# Designing a minibinder against the B3 domain protein At2g36080

The target is isoform 2 of B3 domain-containing protein At2g36080, from Brassicales.

Target sequence: MSINQYSSDFHYHSLMWQQQQQQQQHQNDVVEEKEALFEKPLTPSDVGKLNRLVIPKQHAERYFPLAAAAADAVEKGLLLCFEDEEGKPWRFRYSYWNSSQSYVLTKGWSRYVKEKHLDAGDVVLFHRHRSDGGRFFIGWRRRGDSSSSSDSYRHVQSNASLQYYPHAGTLFI

Starting minibinder: MTYEERLEQLMSEGEDLAVELLEEEGMDPSDVLDVLVAIVDGEMDIEDDDEREAMARRILEAAEERVAQ

Predicted starting complex, target first:
Amino acid sequence: MSINQYSSDFHYHSLMWQQQQQQQQHQNDVVEEKEALFEKPLTPSDVGKLNRLVIPKQHAERYFPLAAAAADAVEKGLLLCFEDEEGKPWRFRYSYWNSSQSYVLTKGWSRYVKEKHLDAGDVVLFHRHRSDGGRFFIGWRRRGDSSSSSDSYRHVQSNASLQYYPHAGTLFI
Amino acid sequence: MTYEERLEQLMSEGEDLAVELLEEEGMDPSDVLDVLVAIVDGEMDIEDDDEREAMARRILEAAEERVAQ
Repeated sequence: MSINQYSSDFHYHSLMWQQQQQQQQHQNDVVEEKEALFEKPLTPSDVGKLNRLVIPKQHAERYFPLAAAAADAVEKGLLLCFEDEEGKPWRFRYSYWNSSQSYVLTKGWSRYVKEKHLDAGDVVLFHRHRSDGGRFFIGWRRRGDSSSSSDSYRHVQSNASLQYYPHAGTLFI
Repeated sequence: MTYEERLEQLMSEGEDLAVELLEEEGMDPSDVLDVLVAIVDGEMDIEDDDEREAMARRILEAAEERVAQ
């Protein structure tokens, strides 16, 4: 097909289509295409020397079933991948510890804690894509306050991140 | 701190922690290994997964020998 004579017009329509696809996918991922799974308030141990996150048994068995994944997954664990709020992938080893009879994220978890500056009492949020159930998301919010309507998370999603700059200068450090 | 000093400190502190987890917390060695792998991953610039796990296993073995004494 010779679309070169309409290359500017064809290019415009192609960019509009691509931009529309990106905006729709982004909005669906954030608002309509993500299903909330559960929240985990972090304990001191979750950010401590064991370098692991305990997943409550009811949530682990419901959303990350080891027994259903593969016969040898119980021994070797699974690698679970989550996307954060910036689209960055985070890979965690997910396994069952017989000692504590608990499901845990281990390898990779301490890097997430350090990068997001998480502390005890902060809350980690788990979601998945509604139409692609193998696509998981991880987020967080600071302890602190629910009563103050700490939708600073939502402010960060808007131009609020720029407003952070003046007060923190280091917003994210 | 040099790389060798960081490595020696990691090995020593990892062994002490592993002994604590085995003796005081009664953790299974396989669960302790998971802790050690996560620590090695977070503290050292080792890109090879097999090398990381081998280091964690050496720490665990040293800890198990101490516990057996």

All structures and binding effects described here come from computation rather than experiment.

## Binder helices and their connecting loops

Problem: Round 1 makes the replacement D34S in the binder's helix 2. How does it compare with the starting design?

Solution: Computed binding goes down. Serine is shorter than aspartate and has no charge, but neither design settles reliably on the target, so contacts cannot explain the drop. The starting design remains the current lead.

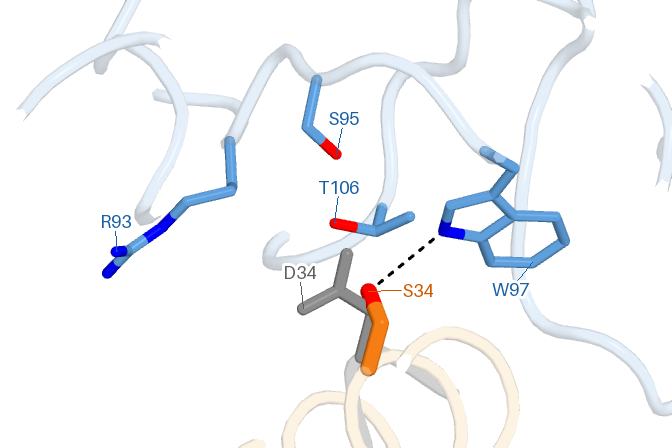
D34S near the target's Arg93, Ser95, Trp97 and Thr106, with the old side chain gray, the new one orange and target residues blue. Each close-up shows one of several predicted models, with close polar atoms joined by dashes; only those that persist from model to model count as bonds in the text.

Problem: What does A38L, one turn further along helix 2, do in round 2?

Solution: It is predicted to destabilize the complex. Leucine adds hydrophobic bulk, but the binder's placement is uncertain with either residue, leaving the cause open. Ala38 stays.

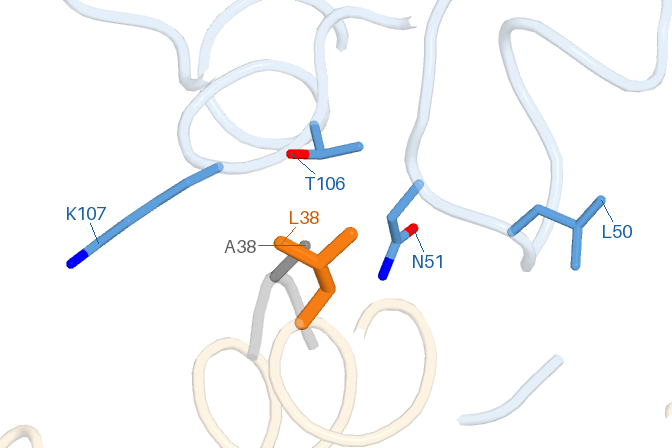
A38L beside the target's Leu50, Asn51, Thr106 and Lys107.

Problem: Round 3 shortens an acidic side chain in helix 1 with E20D. What follows?

Solution: Computed binding falls. The charge is the same and only the reach changes, but there is still no dependable model of the complex to interpret. The binder keeps Glu20.

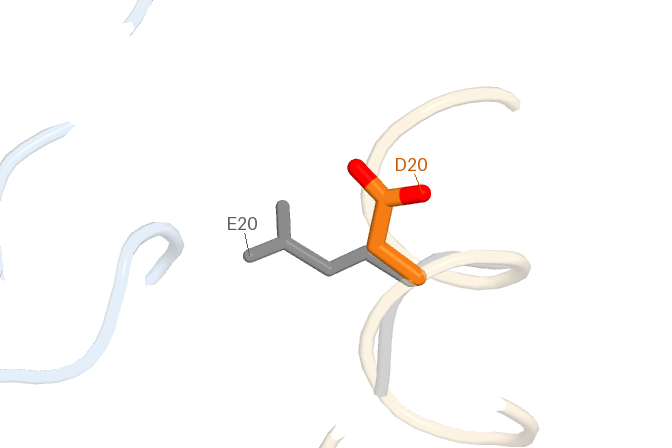
E20D, with the old binder overlaid on the new pose and no target residue near enough to draw.

Problem: How does the binder fare in round 4 with D28E + E43K, both in loops?

Solution: The pair is predicted to destabilize the complex. One replacement lengthens an acid and the other reverses a charge. Their effects cannot be separated, the docking remains uncertain, and neither is kept.

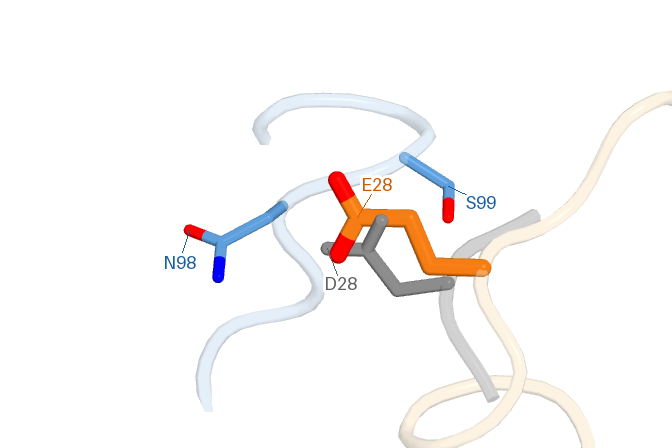
D28E near the target's Asn98 and Ser99.

Problem: Round 5 tries M44E in the loop after helix 2. What is the effect?

Solution: Computed binding goes up, and this design becomes the current lead. The binder now takes a well-defined position, in which its Glu44 forms a salt bridge with the target's Lys114. Trading a greasy side chain for an acid plausibly suits this positively charged part of the target.

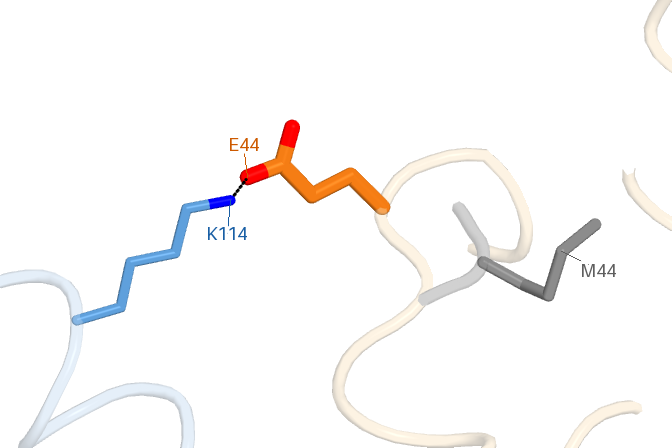
M44E and the target's Lys114, with the old binder overlaid on the new pose.

## Helix 2, from the target's Trp97 to Arg111

Problem: What happens in round 6, when D34Q + V35M changes neighboring residues of helix 2?

Solution: Computed binding drops sharply, so both are discarded. In the current lead, the binder's Asp34 forms a salt bridge with the target's Arg93, hydrogen bonds to Ser95 and Trp97, and rests against the Trp97 ring. The binder's Val35 nestles against the target's Leu50 and Trp97.

After the replacements, the binder has no reliable placement. Glutamine removes the charge and methionine needs more room, so either or both could be responsible.

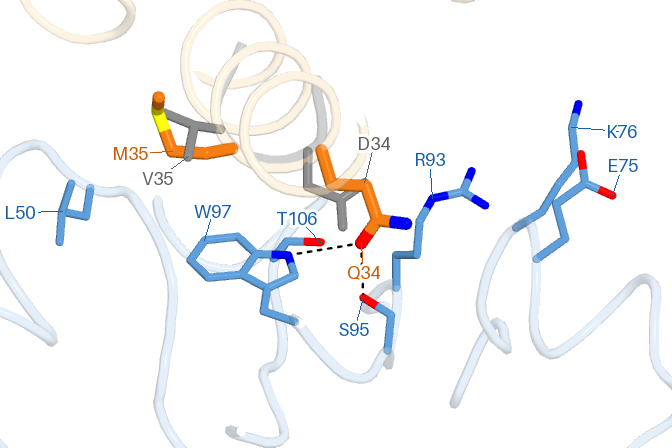
D34Q + V35M among the target's Leu50, Arg93, Ser95, Trp97 and Thr106.

Problem: Round 7 places D41H near the end of helix 2. Which way does the prediction move?

Solution: Computed binding goes down. The binder's Asp41 lies against the target's Lys107 and Arg111, forms a salt bridge with Arg111, and hydrogen bonds to the backbone of Gly108. Its own backbone also hydrogen bonds to Arg111.

With histidine, the docking becomes uncertain. A bulkier, mostly neutral ring is probably a poor substitute for a compact acid between positive side chains. Asp41 stays.

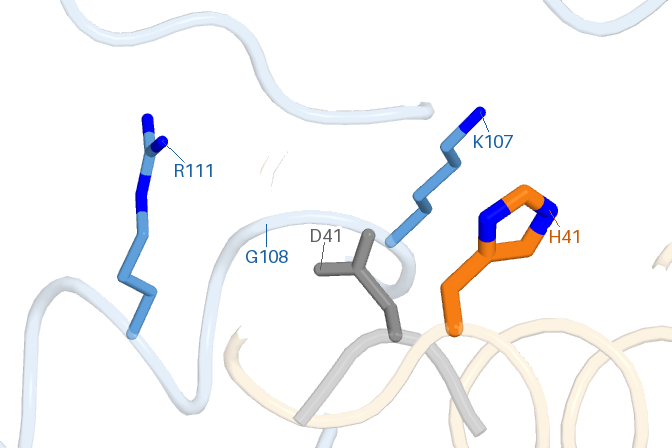
D41H beside the target's Lys107, Gly108 and Arg111.

Problem: Round 8 combines G42L + V67A, at the ends of helices 2 and 3. How does the complex respond?

Solution: The pair is predicted to stabilize it greatly, and both replacements join the current lead. The binder's Gly42 only grazes the target's Ser110, whereas Leu42 sits against both Ser110 and Arg111. Leucine can cover the nonpolar stem of an arginine, and it favors a helix more than glycine does. Binder position 67 makes no lasting contact with either residue, so Leu42 is the likelier contributor, though neither replacement is tested alone.

The salt bridges also rearrange. The target's Arg93 now pairs with the binder's Glu53 instead of Asp34, and the binder's Glu44 loses its bridge to the target's Lys114. That bridge is evidently not required for a well-defined complex.

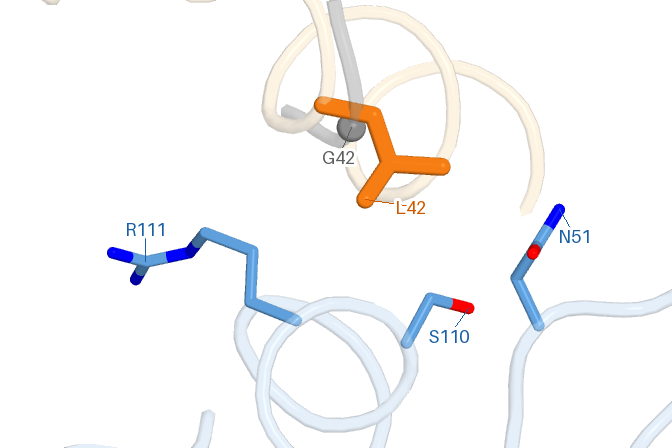
G42L near the target's Asn51, Ser110 and Arg111.

## Helix 1, the adjoining loop and the face of helix 2

Problem: What comes of M27Y, in the loop after helix 1, in round 9?

Solution: Computed binding goes down steeply. The binder's Met27 lies against the target's Trp97 and Ser99, but Tyr27 holds no persistent contact. The whole binder shifts, and its Asp41 and Glu53 lose their salt bridges to the target's Arg111 and Arg93. A flexible methionine may fit beside the tryptophan in a way that a rigid ring cannot. Met27 is retained.

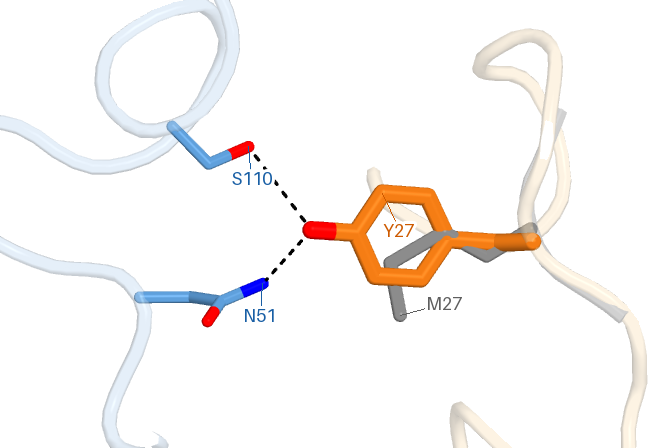
M27Y with the target's Asn51 and Ser110, and the old binder overlaid on the new pose.

Problem: Round 10 introduces a tyrosine into helix 1 with L17Y. What does it do?

Solution: Computed binding is essentially unchanged. The binder's Leu17 leans on the target's Lys49, and Tyr17 keeps that contact while adding a hydrogen bond to the lysine's backbone. The bond brings no clear gain, perhaps because it only replaces bonds to water. The current lead keeps leucine.

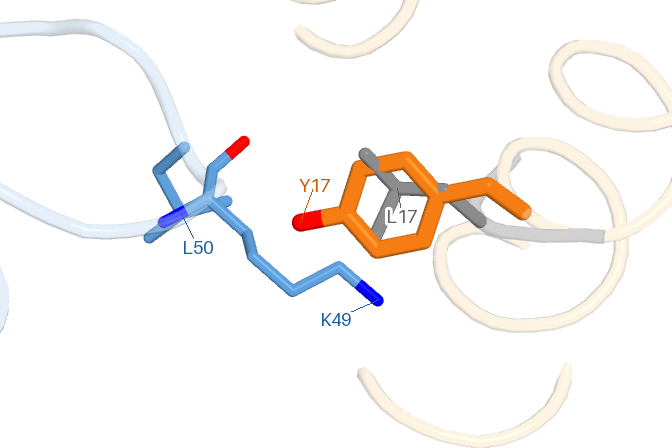
L17Y beside the target's Lys49 and Leu50.

Problem: Round 11 applies A38L in helix 2 to the current lead. What is the result in this setting?

Solution: It is predicted to destabilize the complex severely. The binder's Ala38 just brushes the target's Asn51, Thr106 and Lys107, and with leucine the binder no longer docks reliably. Light contact need not mean spare room: the helix probably passes too close to the target here for a larger side chain. This agrees with round 2, and alanine stays.

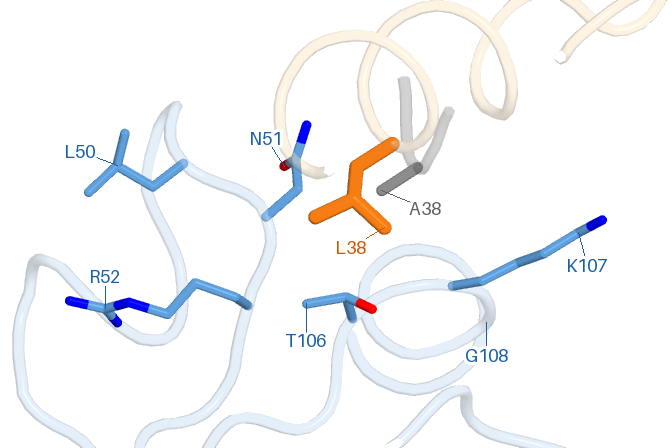
A38L among the target's Leu50, Asn51, Thr106, Lys107 and Gly108.

Problem: How does E20P + D41E, which changes helices 1 and 2 together, perform in round 12?

Solution: Computed binding falls a long way, and neither replacement is carried forward. The binder's Glu20 forms a salt bridge with the target's Lys49, while Pro20 makes no lasting contact and may also distort its helix.

Like Asp41, the binder's Glu41 bridges to the target's Arg111. It also lies against that arginine and hydrogen bonds to the Gly108 backbone, but gives up the contact with Lys107. Nearby, the binder's Leu42 comes away from Arg111, and the target's Arg93 switches from the binder's Glu53 back to Asp34. The proline and the longer acid are both plausible causes.

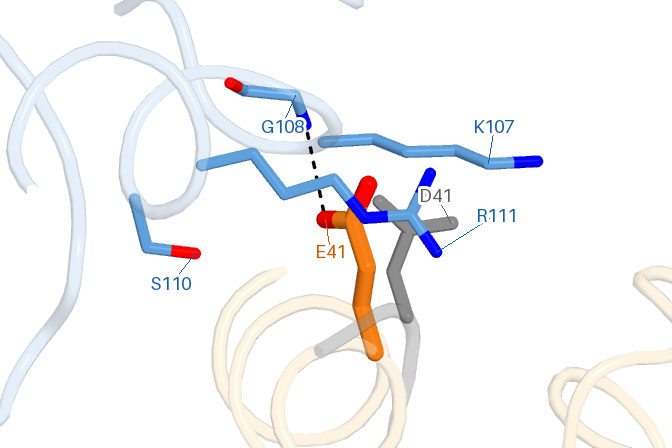
D41E near the target's Lys107, Gly108, Ser110 and Arg111.

## Helix 3 and the helix 1 side of the interface

Problem: Round 13 makes the replacement R52Q in the binder's helix 3. What changes?

Solution: Computed binding rises sharply, making this the current lead. The binder's Arg52 holds a positive charge close to the target's Lys107, which is also positive. Neutral Gln52 hydrogen bonds to that lysine instead. As this is the only replacement, the gain belongs to it, most likely because a repulsion becomes a favorable polar contact.

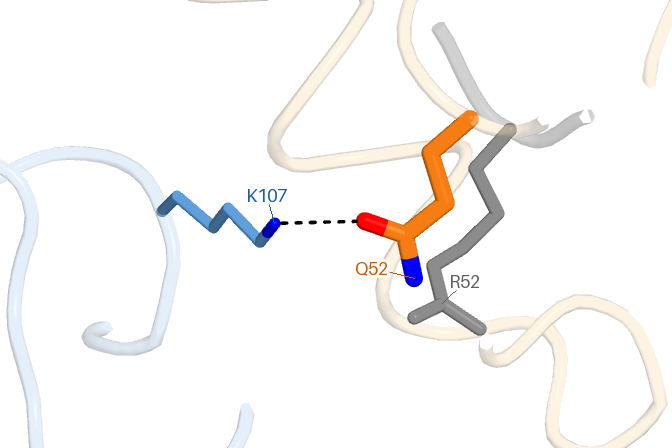
R52Q and the target's Lys107.

Problem: With Gln52 in the binder, what does L17Y in helix 1 do in round 14?

Solution: It is predicted to leave the stability of the complex about the same. The binder's Tyr17 again preserves leucine's contact with the target's Lys49 and adds a backbone hydrogen bond. This time the binder's Glu20 loses its salt bridge to Lys49. These changes may offset each other, although round 10 shows no gain even without that loss. Leu17 stays.

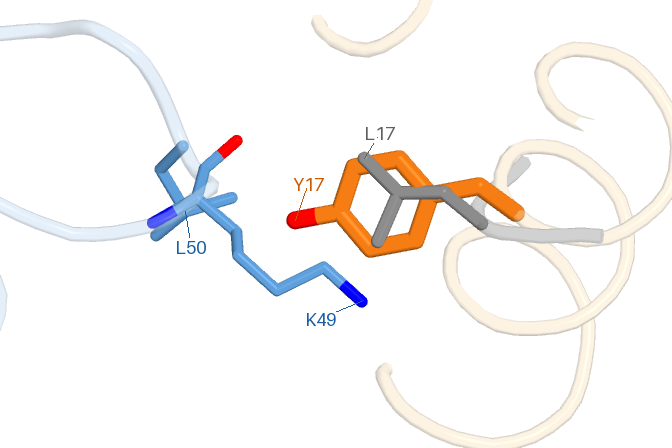
L17Y next to the target's Lys49 and Leu50.

Problem: Round 15 puts an aromatic ring on helix 2 with V35Y. How does the design fare?

Solution: Computed binding goes down by a wide margin. The binder's Tyr35 touches the target's Leu50 and Trp97 just as Val35 does, and the binder's Ala38 gains contact with the target's Thr106. Helix 1, however, loses its hold: Leu17 and Glu20 part from the target's Lys49, and Leu21 from the target's Leu50.

The larger ring appears to wedge helix 1 away from this target loop. A size limit would also fit round 6, which includes methionine here. Valine is kept.

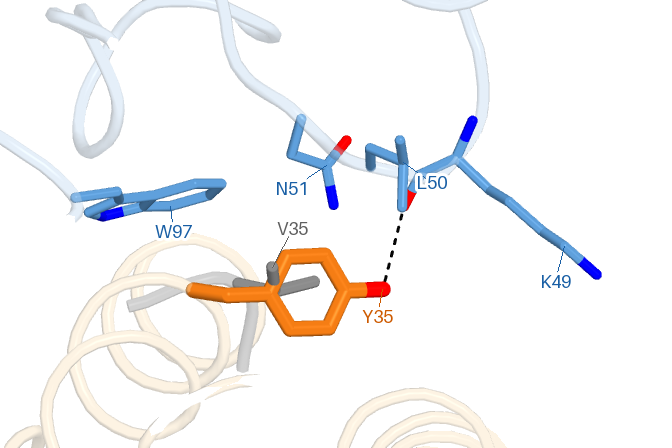
V35Y among the target's Lys49, Leu50, Asn51 and Trp97.

Problem: What is the effect of S12A, in helix 1, in round 16?

Solution: Computed binding hardly moves. Neither serine nor alanine makes a sustained contact with the target, which probably explains the indifference. The current lead stands.

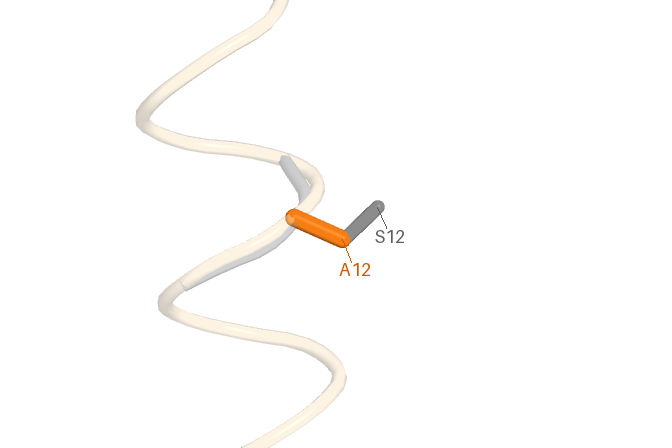
S12A, with the old binder overlaid on the new pose and no target residue within drawing range.

## The interface as a whole

The best design is the one from round 13, carrying G42L + M44E + R52Q + V67A. Its computed binding is far above that of the start, and its interface is modelled with confidence.

Final minibinder: MTYEERLEQLMSEGEDLAVELLEEEGMDPSDVLDVLVAIVDLEEDIEDDDEQEAMARRILEAAEERAAQ

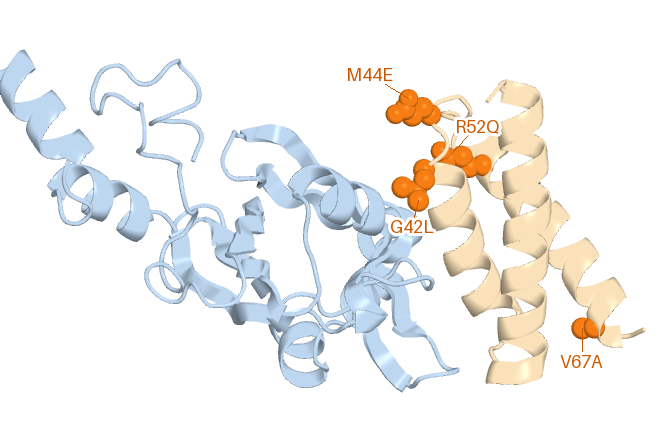
The final complex, with the target pale blue, the binder pale orange and the side chains that differ from the start as orange spheres.

Around the target's Leu50 and Trp97, the predictions favor nonpolar side chains of modest bulk. The binder's Val35 touches both, Leu21 meets Leu50, and Met27 meets Trp97. Polar contacts border this patch: the binder's Asp34 hydrogen bonds to the target's Ser95 and Trp97, and its Asp31 and the backbone of its Asp28 engage the target's Asn98–Ser99 loop. At the target's Lys49, the binder's Glu20 supplies a counter-charge, and either leucine or tyrosine serves at position 17.

Around the target's Lys107 and Arg111, the predictions favor acidic or neutral partners. The binder's Asp41 pairs with Arg111, while its Asp49 and Gln52 bond to Lys107. The binder's Val37 and Leu42 add nonpolar cover over Lys107 and Arg111, respectively. An acid at binder position 44 is also favored when introduced, although its salt bridge does not persist.

The predictions argue against a positive charge facing the target's Lys107, leucine in place of the binder's Ala38, and tyrosine at binder positions 27 or 35. They also favor keeping the short acids at 34 and 41 and glutamate at 20, though some of that evidence comes from paired replacements or uncertain docking.